The binder, a nanobody, covers a helix with exposed hydrophobic side chains, the acidic loop before it and part of the C-terminal tail. This surface belongs to a CMP/dCMP-type deaminase domain-containing protein from Synergistota, shown here as what may be a single domain.

Target sequence: MNKPQLILKAIKENLIPLTQKEVTAGNHVFGGLVLDKESCRVITAGSNNRQANPIYHGEIDTIQRFFADGDHPNPADCIFVASHDPCSMCISAISWAGFHEIWVLFGYDDVEKEFGMPVDIMMYKEVFGAEGATDYNKFFRKYYLKKEAAKQENAAELRKEIAEIEKLYGEMRVEDFDYPGM

Starting nanobody: QVKLEESGGGSVQAGGSLRLSCAASGHESDIIIMGWFRQVPGKEREGVARILTEYDVAWYADSVRDRFTISQDNAKNTVYLQMNSLKLEDTAIYYCTLIEFLDVWGYRANRVWGQGTQVTVSS

Predicted structure:
């Protein structure tokens, strides 16, 4: 299995069940995974926990769980996977935590799913005077899972798996409040 | 109460152009996303283009990215969708939509849909 395929499998089998549970508790659909860089074995899964603390985005919850395990591997040997493009707080936290390889399922460009939040863009522009975070820099490389899956020899199969995952995320959304607030 | 007035649809041959307009009134907030979804009968609505009007930030579906342009005239509270190089698969009902955010954190937001505008592309 290629790397995009392994990451999609981890999202479907390890992240989505956790997120489904957290959404029923009143948390948002945002989540994260830490995978071993070489094998893509799942090390940690986390999900939005805004009910406990408004800064507990899926990425923050994932980082906290990863470091709570006293036997965690070195973050530099791991992949950080975010279900949705990290905001300015979370991308900084991932970098400070020592992760250098980031994969995102739903980027800010994903108009079809409307996962781009105005608050995230406003934070970049108002607080930092910036358009957003760069994908490639001295701290990390950020990959878009859908774009990388489209480059694979089995792209048609992966597009079908992505569509199944998109449907599962769509089923978790609340129709009368389509924008995740804080 | 937010009101959306849509115009500009119609029929055109493949390769042609159309321009949709959507004028908004009655919203309370400066933090507004406006844009279009489209729907082919028997399929789910899909996002086409949207704009965060205060910051002039636009997003596009991959299928339209190099052919469609969303723009705005803030003085008229109006957004436009310029649709170039139209294809048969662009045939759909195009719904203008507005989301207004009553706080920057998104705790309170309202979505409004237009009645829809038919776009038909023929060979």
């Amino acid at each position: 299995m290629n790397k995009p395929q392994l990451i999609l499998k981890a999202i479907k089998e390890n992240l989505i069940p956790l997120t489904q549970k957290e959404v029923t508790a009143g948390n948002h659909v945002f989540g994260g995974l830490v995978l071993d860089k070489e094998s893509c074995r799942v090390i940690t899964a986390g999900s939005n926990n805004r009910q406990a603390n408004p800064i507990y985005h899926g990425e923050i919850d994932t980082i906290q769980r990863f470091f709570a395990d006293g036997d965690h591997p070195n973050p530099a040997d791991c992949i950080f996977v975010a279900s949705h493009d990290p905001c300015s707080m979370c991308i900084s936290a991932i970098s400070w935590a020592g992760f250098h390889e980031i994969w995102v399922l739903f980027g800010y460009d994903d108009v079809e799913k409307e996962f781009g939040m105005p608050v995230d863009i406003m934070m970049y522009k108002e607080v930092f005077g910036a358009e957003g975070a760069t994908d490639y820099n001295k701290f990390f490389r950020k990959y878009y899972l859908k774009k990388e899956a489209a480059k694979q020899e089995n792209a048609a199969e992966l597009r079908k798996e992505i569509a199944e995952i998109e449907k599962l995320y769509g089923e978790m959304r609340v129709e009368d409040f389509d924008y995740p607030g804080m | 109460q937010v009101k959306l007035e849509e115009s500009g649809g119609g029929s055109v041959q493949a390769g042609g152009s159309l321009r949709l307009s959507c004028a908004a009134s009655g919203h309370e907030s400066d933090i507004i996303i406006m844009g279009w979804f489209r729907q082919v009968p028997g399929k789910e609505r899909e996002g086409v283009a949207r704009i965060l009007t205060e910051y002039d930030v636009a997003w596009y579906a991959d299928s339209v990215r190099d052919r469609f342009t969303i723009s705005q005239d803030n003085a008229k509270n109006t957004v436009y969708l310029q649709m170039n190089s139209l294809k048969l698969e662009d045939t759909a009902i195009y719904y203008c939509t507005l989301i207004e955010f009553l706080d920057v954190w998104g705790y309170r937001a309202n979505r409004v849909w237009g009645q829809g505008t038919q776009v038909t592309v023929s060979s």

All structures and binding outcomes here are computed, not measured. Numbering runs sequentially along each chain and follows no antibody scheme. Each step alters the working design, the best so far, and its substitutions are carried forward only if predicted binding improves.

## Step 1: Positions 33 and 101

With Ile33 to Met and Phe101 to Pro, the variant is set against the starting design, and its predicted binding is far inferior. Both original residues, in CDR1 and CDR3, rest on the target's Pro118, and Phe101 also meets its Tyr179. The variant cannot be placed confidently, perhaps because proline removes an aromatic face and constrains the loop.

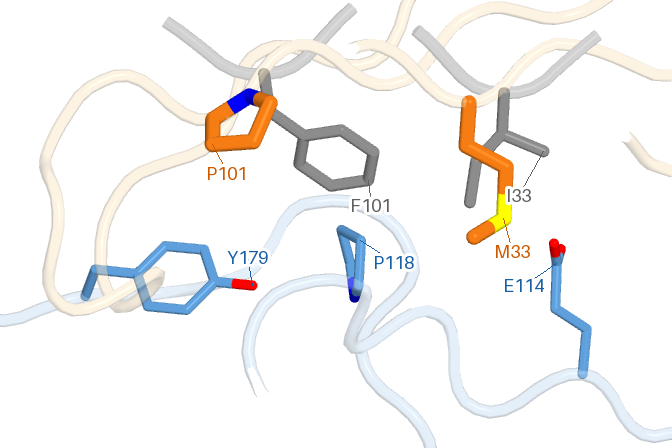
Ile33 to Met and Phe101 to Pro near the target's Pro118 and Tyr179, with old side chains gray, new ones orange and target residues blue. The close-ups each come from a single predicted structure, whose polar contacts are dashed; some don't hold up in repeat predictions, and the text doesn't count them.

## Step 2: Position 31

If Ile31 is changed to Gly, the binder is expected to bind much worse. This CDR1 isoleucine lies against the target's Met122, and without it no reliable pose emerges. Glycine probably costs both hydrophobic contact and loop rigidity.

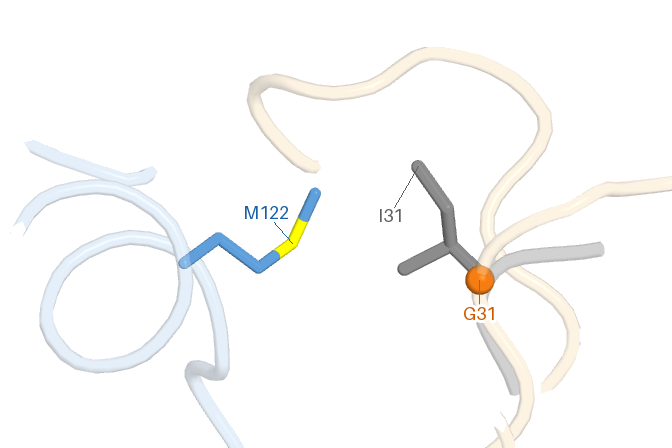
Ile31 to Gly beside the target's Met122.

## Step 3: Positions 50 and 55

The outcome of Arg50 to Tyr with Tyr55 to Arg, both in CDR2, is a large predicted loss of binding. The binder's Arg50 only grazes the target, but Tyr55 covers the target's Met122, Lys125 and Glu126, hydrogen-bonding to the last. Losing that ring may matter, though the variant's pose is too uncertain to tell.

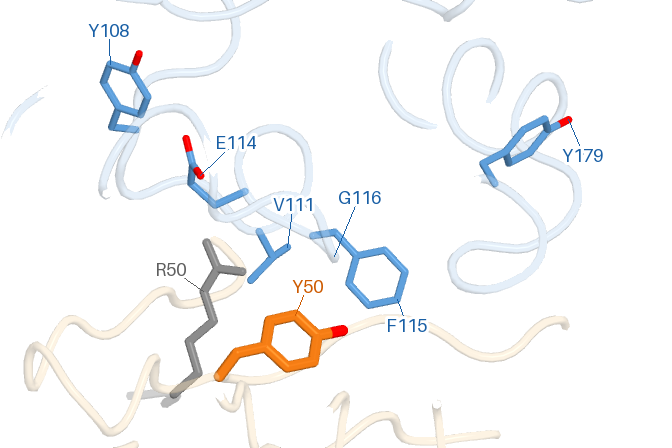
Arg50 to Tyr near the target's Tyr108, Glu114 and Gly116.

## Step 4: Position 104

Next comes Val104 to Ile, and predicted binding improves. Both versions of this CDR3 residue touch the target's Met122, so the extra carbon plausibly fills the same hydrophobic contact more snugly. Ile104 joins the working design.

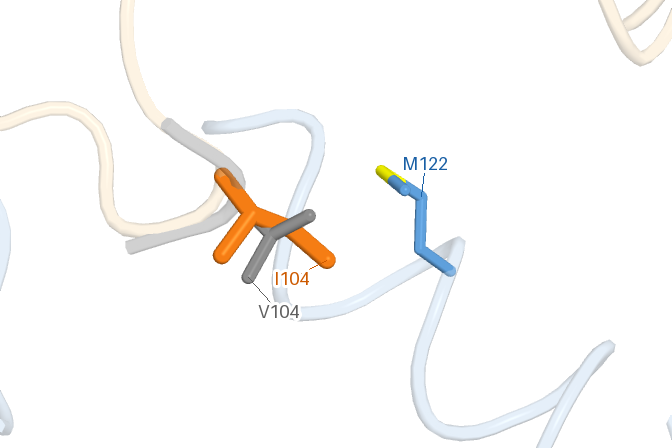
Val104 to Ile beside the target's Met122.

## Step 5: Positions 52, 55 and 109

Set against the working design, a variant with Leu52 to Phe, Tyr55 to Phe and Ala109 to Gln is inferior in predicted binding. Phe52 adds the target's Met122 to its contacts, but Phe55 lacks the hydroxyl that bonded to the target's Glu126, and the binder's Glu54 now approaches that like charge. Gln109 finds no stable partner. The polar changes may outweigh the added packing.

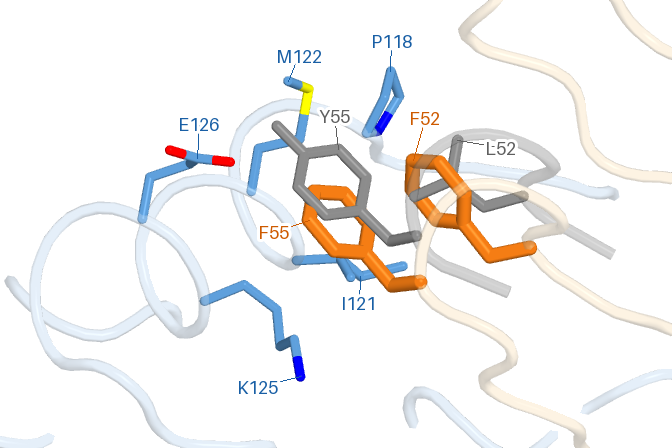
Tyr55 to Phe and Leu52 to Phe along the target's Pro118, Ile121, Met122 and Glu126.

## Step 6: Positions 59 and 107

If Trp59 becomes Asn and Tyr107 becomes Ser, the binder is predicted to bind better. In CDR2, Trp59 leans on the target's Val111 and Ile121, whereas Asn59 sits against its Asp109, and the binder's Arg50 takes up the Val111 contact. A small polar residue may suit this acidic edge. Position 107 makes only glancing contact either way. Both substitutions are kept, with the credit undivided.

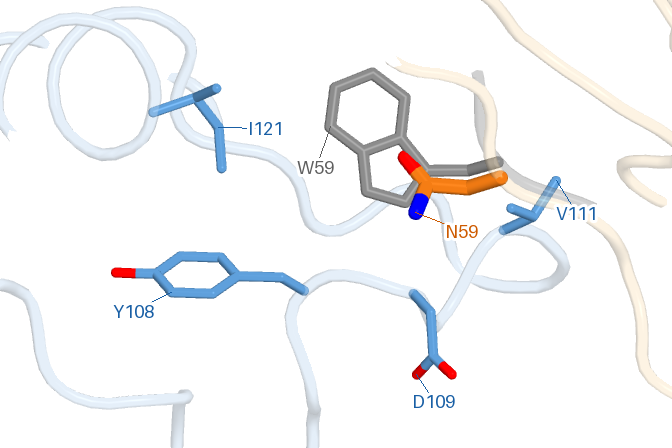
Trp59 to Asn near the target's Asp109, Val111 and Ile121.

## Step 7: Positions 55 and 57

Tyr55 to Phe with Val57 to Lys results in a predicted loss of binding. Again the hydrogen bond to the target's Glu126 disappears and the binder's Glu54 nears that acid. In CDR2, Val57 touches the target's Ile121 and Lys125, but Lys57 keeps only Ile121, possibly because the two lysines repel.

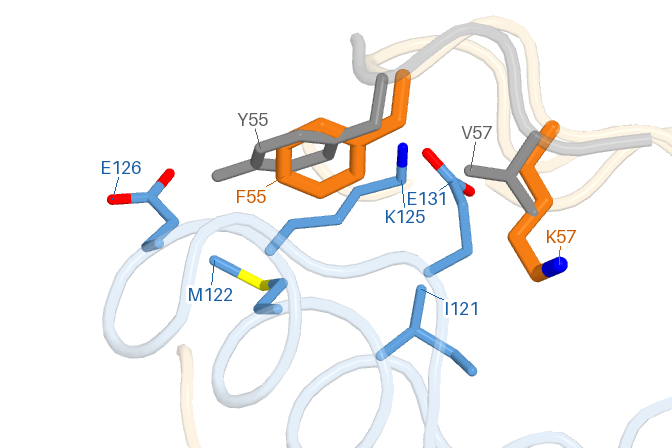
Tyr55 to Phe and Val57 to Lys near the target's Ile121, Lys125 and Glu126.

## Step 8: Position 33

Here the substitution is Ile33 to Phe, and predicted binding worsens. The ring extends from the target's Pro118 to its Gly116 and Ile121, while the binder's Trp105 loses the target's Met182. These contacts do not clearly explain the decline.

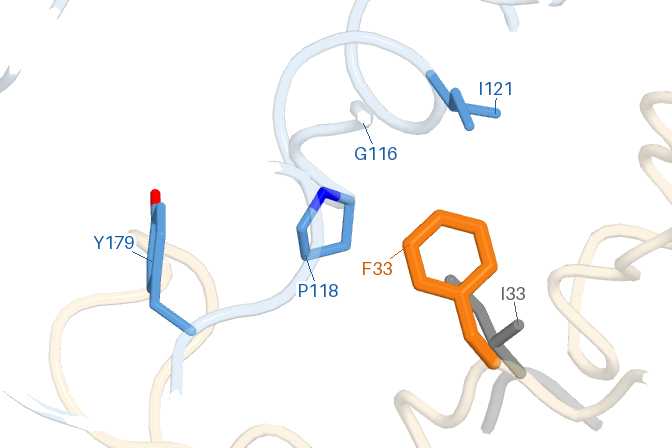
Ile33 to Phe near the target's Gly116, Pro118 and Ile121.

## Step 9: Positions 33, 107 and 110

When Ile33 to Phe, Ser107 to Tyr and Asn110 to Lys are set against the working design, predicted binding is far superior. Phe33 spreads across the target's Phe115 through Pro118 and onto Ile121. Tyr107 hydrogen-bonds to the target's Arg50 and lies against its Asp176 and Phe177. The binder's Gly106 and Tyr107 also form backbone hydrogen bonds with the target's tail at Asp178 and Tyr179. Lys110 has no lasting contact.

Since Phe33 alone was unfavorable and Tyr107 previously made little contact, the gain seems to depend on the combination. All three enter the working design.

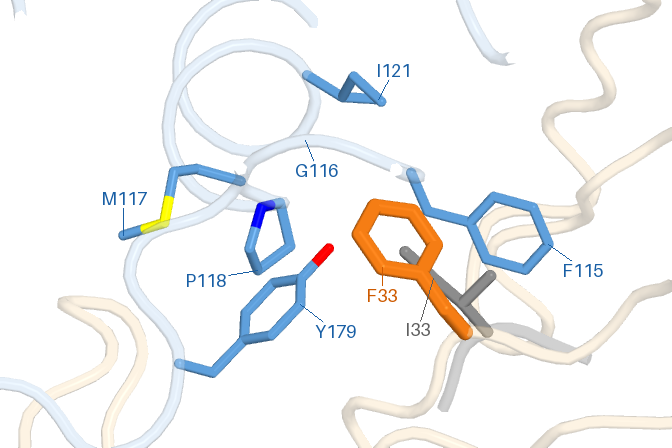
Ile33 to Phe near the target's Phe115, Gly116, Met117, Pro118 and Ile121.

## Step 10: Position 52

If Leu52 is changed to Phe, the binder is expected to bind worse. The CDR2 ring keeps the target's Pro118 and Ile121 and adds Met122, but the binder's Phe37, Arg50 and Ile104 each lose a contact. The extra bulk probably unsettles neighboring packing, as it may have in step 5.

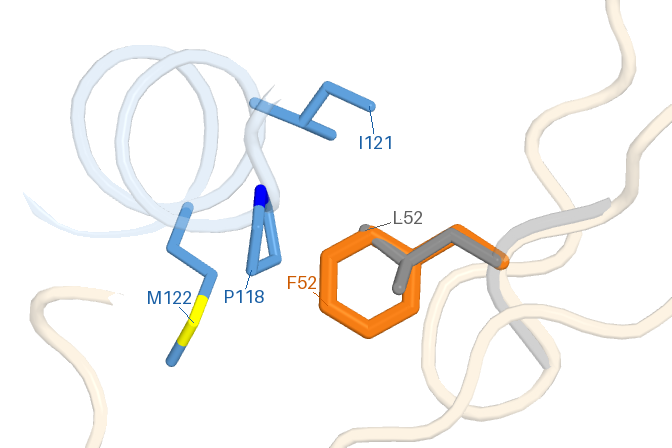
Leu52 to Phe near the target's Pro118, Ile121 and Met122.

## Step 11: Positions 50, 101 and 107

The outcome of Arg50 to Ile, Phe101 to Tyr and Tyr107 to Phe is a steep fall in predicted binding. Ile50 cannot supply arginine's hydrogen bond to the backbone of the target's Phe115, and Tyr101 loses the target's Tyr179. Phe107, with no hydroxyl, leaves the target's Arg50 for its His28, Tyr179 and Met182. Any of these could contribute.

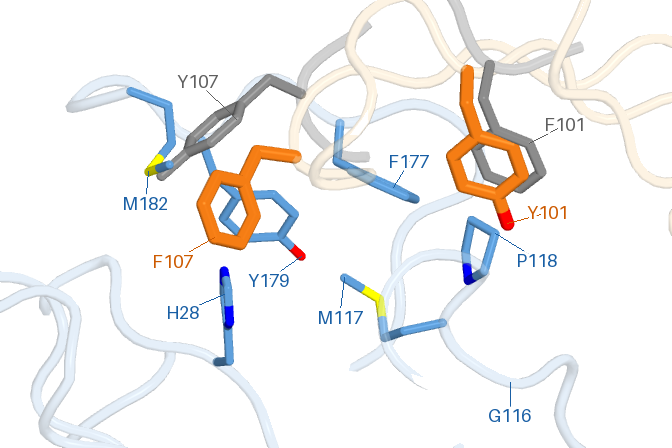
Tyr107 to Phe and Phe101 to Tyr near the target's His28, Pro118, Tyr179 and Met182.

## Step 12: Positions 59, 107 and 109

This step combines Asn59 to Trp, Tyr107 to Gly and Ala109 to Asn, and predicted binding worsens sharply. Trp59 trades a hydrogen bond with the target's Asp109 for one with its Tyr108 backbone. Gly107 merely brushes the tail, and Asn109 lacks alanine's backbone bond to the target's Asp178. A loosened hold on the tail is a plausible cause.

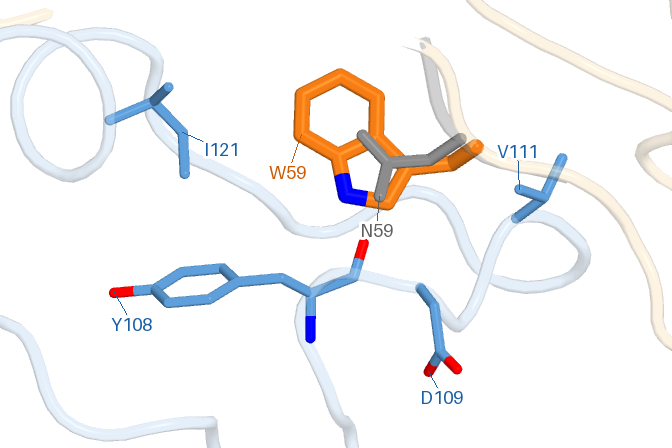
Asn59 to Trp near the target's Tyr108, Asp109 and Ile121.

## Step 13: Positions 59, 104 and 106

Compared with the working design, Asn59 to Tyr, Ile104 to Ala and Gly106 to Thr give far inferior predicted binding. No dependable pose is found. Alanine offers less surface to the target's Val119 and Met122, while threonine may disfavor the backbone shape that lets Gly106 pair with the tail.

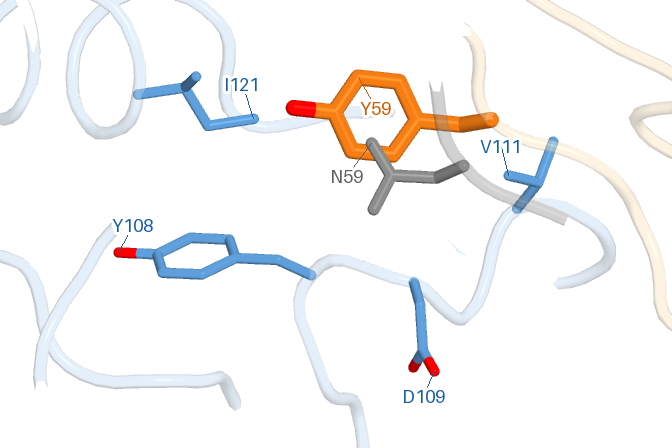
Asn59 to Tyr near the target's Tyr108, Asp109 and Val111.

## Step 14: Positions 31 and 109

If Ile31 becomes Val and Ala109 becomes Lys, the binder is predicted to bind worse. Val31 still reaches the target's Pro118 and Met122. Lys109 lies on the target's Phe177 and loses the backbone bond to its Asp178, so adding a positive charge near this acidic tail does not guarantee a salt bridge.

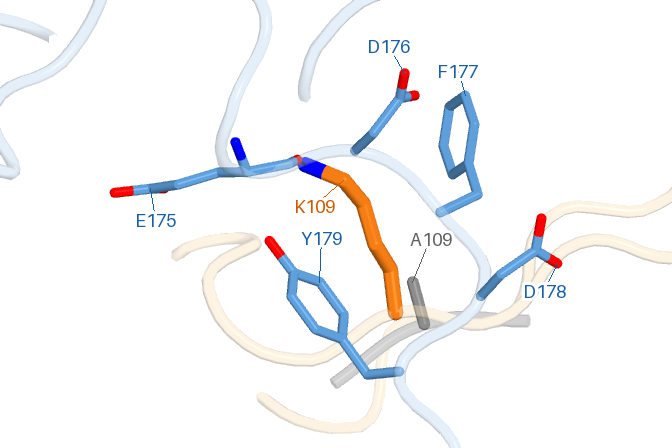
Ala109 to Lys near the target's Asp176, Phe177 and Asp178.

## Step 15: Positions 59, 99 and 104

Asn59 to Trp, Ile99 to Phe and Ile104 to Phe result in a large predicted loss of binding. Trp59 gives up the hydrogen bond to the target's Asp109. In CDR3, Phe99 loses the target's Phe115 and Phe104 its Val119, while the binder's Phe33 also sheds contacts. Three added aromatic residues may overcrowd the interface.

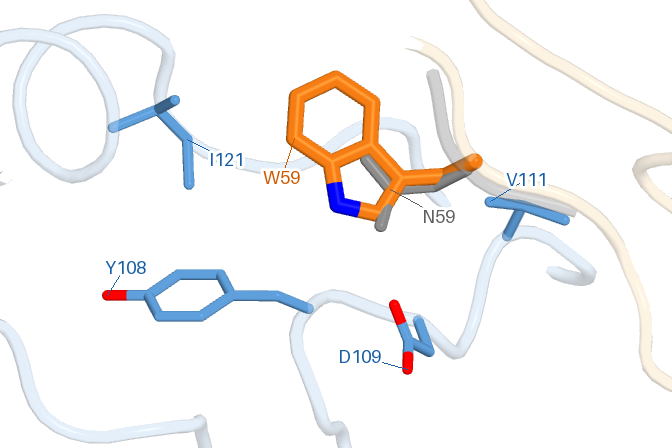
Asn59 to Trp near the target's Asp109, Val111 and Ile121.

## Step 16: Positions 99 and 104

The substitutions here are Ile99 to Tyr and Ile104 to Leu, and predicted binding drops steeply. The pose shifts, with Tyr99 leaving the target's Phe115 and Tyr179 for its Gly116 and Pro118. Leu104 makes no consistent contact, and the binder's Ile31 leaves the helix. Side-chain shape seems to matter alongside hydrophobicity.

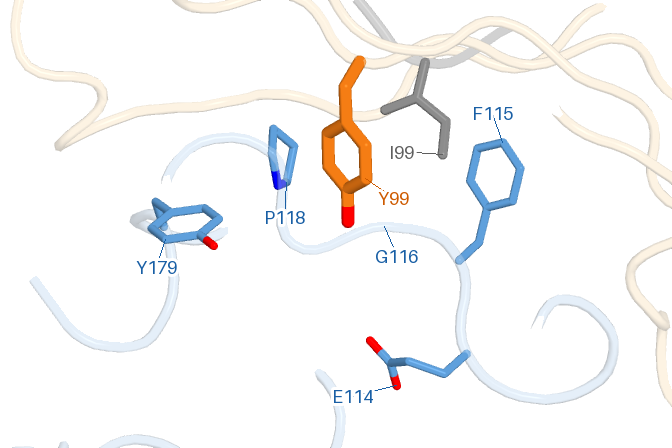
Ile99 to Tyr near the target's Phe115, Gly116, Pro118 and Tyr179.

## Step 17: Positions 50 and 107

Set against the working design, Arg50 to Trp with Tyr107 to Trp is inferior in predicted binding. Trp50 preserves arginine's contacts, including the bond to the backbone of the target's Phe115. Trp107 loses the hydrogen bonds to the target's Arg50 and Asp178, and the binder's Gly106 also releases Asp178, which makes the tail the likelier source of the loss.

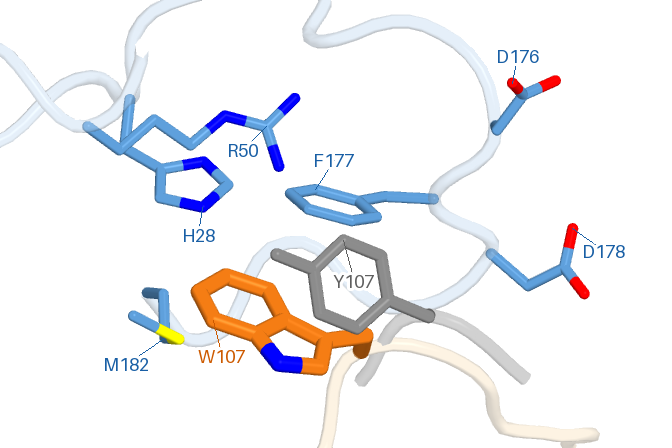
Tyr107 to Trp near the target's His28, Arg50, Phe177 and Asp178.

## What this target wants

The best design overall comes from step 9, with a confidently modelled interface and far better predicted binding than the start. It carries Phe33, Asn59, Ile104 and Lys110, with Tyr107 restored.

Final nanobody: QVKLEESGGGSVQAGGSLRLSCAASGHESDIIFMGWFRQVPGKEREGVARILTEYDVANYADSVRDRFTISQDNAKNTVYLQMNSLKLEDTAIYYCTLIEFLDIWGYRAKRVWGQGTQVTVSS

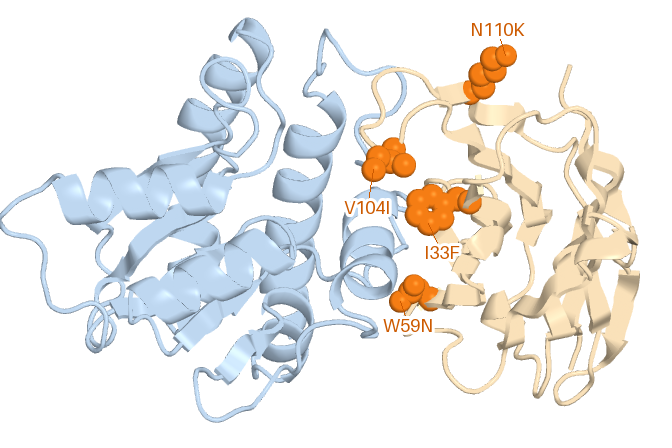
The whole final complex, with the target pale blue, the binder pale orange and side chains that differ from the start as orange spheres.

The predictions favor fitted hydrophobic side chains over the target's helix from Pro118 to Met122: the binder's Ile31, Leu52, Phe101 and Ile104, plus Phe33 when accompanied by Tyr107 and Lys110. The binder's Ile99 bridges the target's Phe115 and Tyr179.

Around that core, they favor hydrogen-bonding side chains. The binder's Tyr55 meets the target's Glu126, Asn59 its Asp109, Arg50 its Phe115 backbone and Tyr107 its Arg50. The binder's small Gly106 and Ala109 bond to the tail through their backbones, and its Glu44, Arg65 and Arg111 form salt bridges with the target's acidic loop region at Lys113, Asp109 and Glu114.

The predictions argue most directly against glycine at binder position 31 and phenylalanine at 52. With less certainty, because these came in combinations, they also disfavor aromatic rings at 59, 99 and 104, removing the hydroxyl at 55, and replacing Tyr107 once the tail is engaged.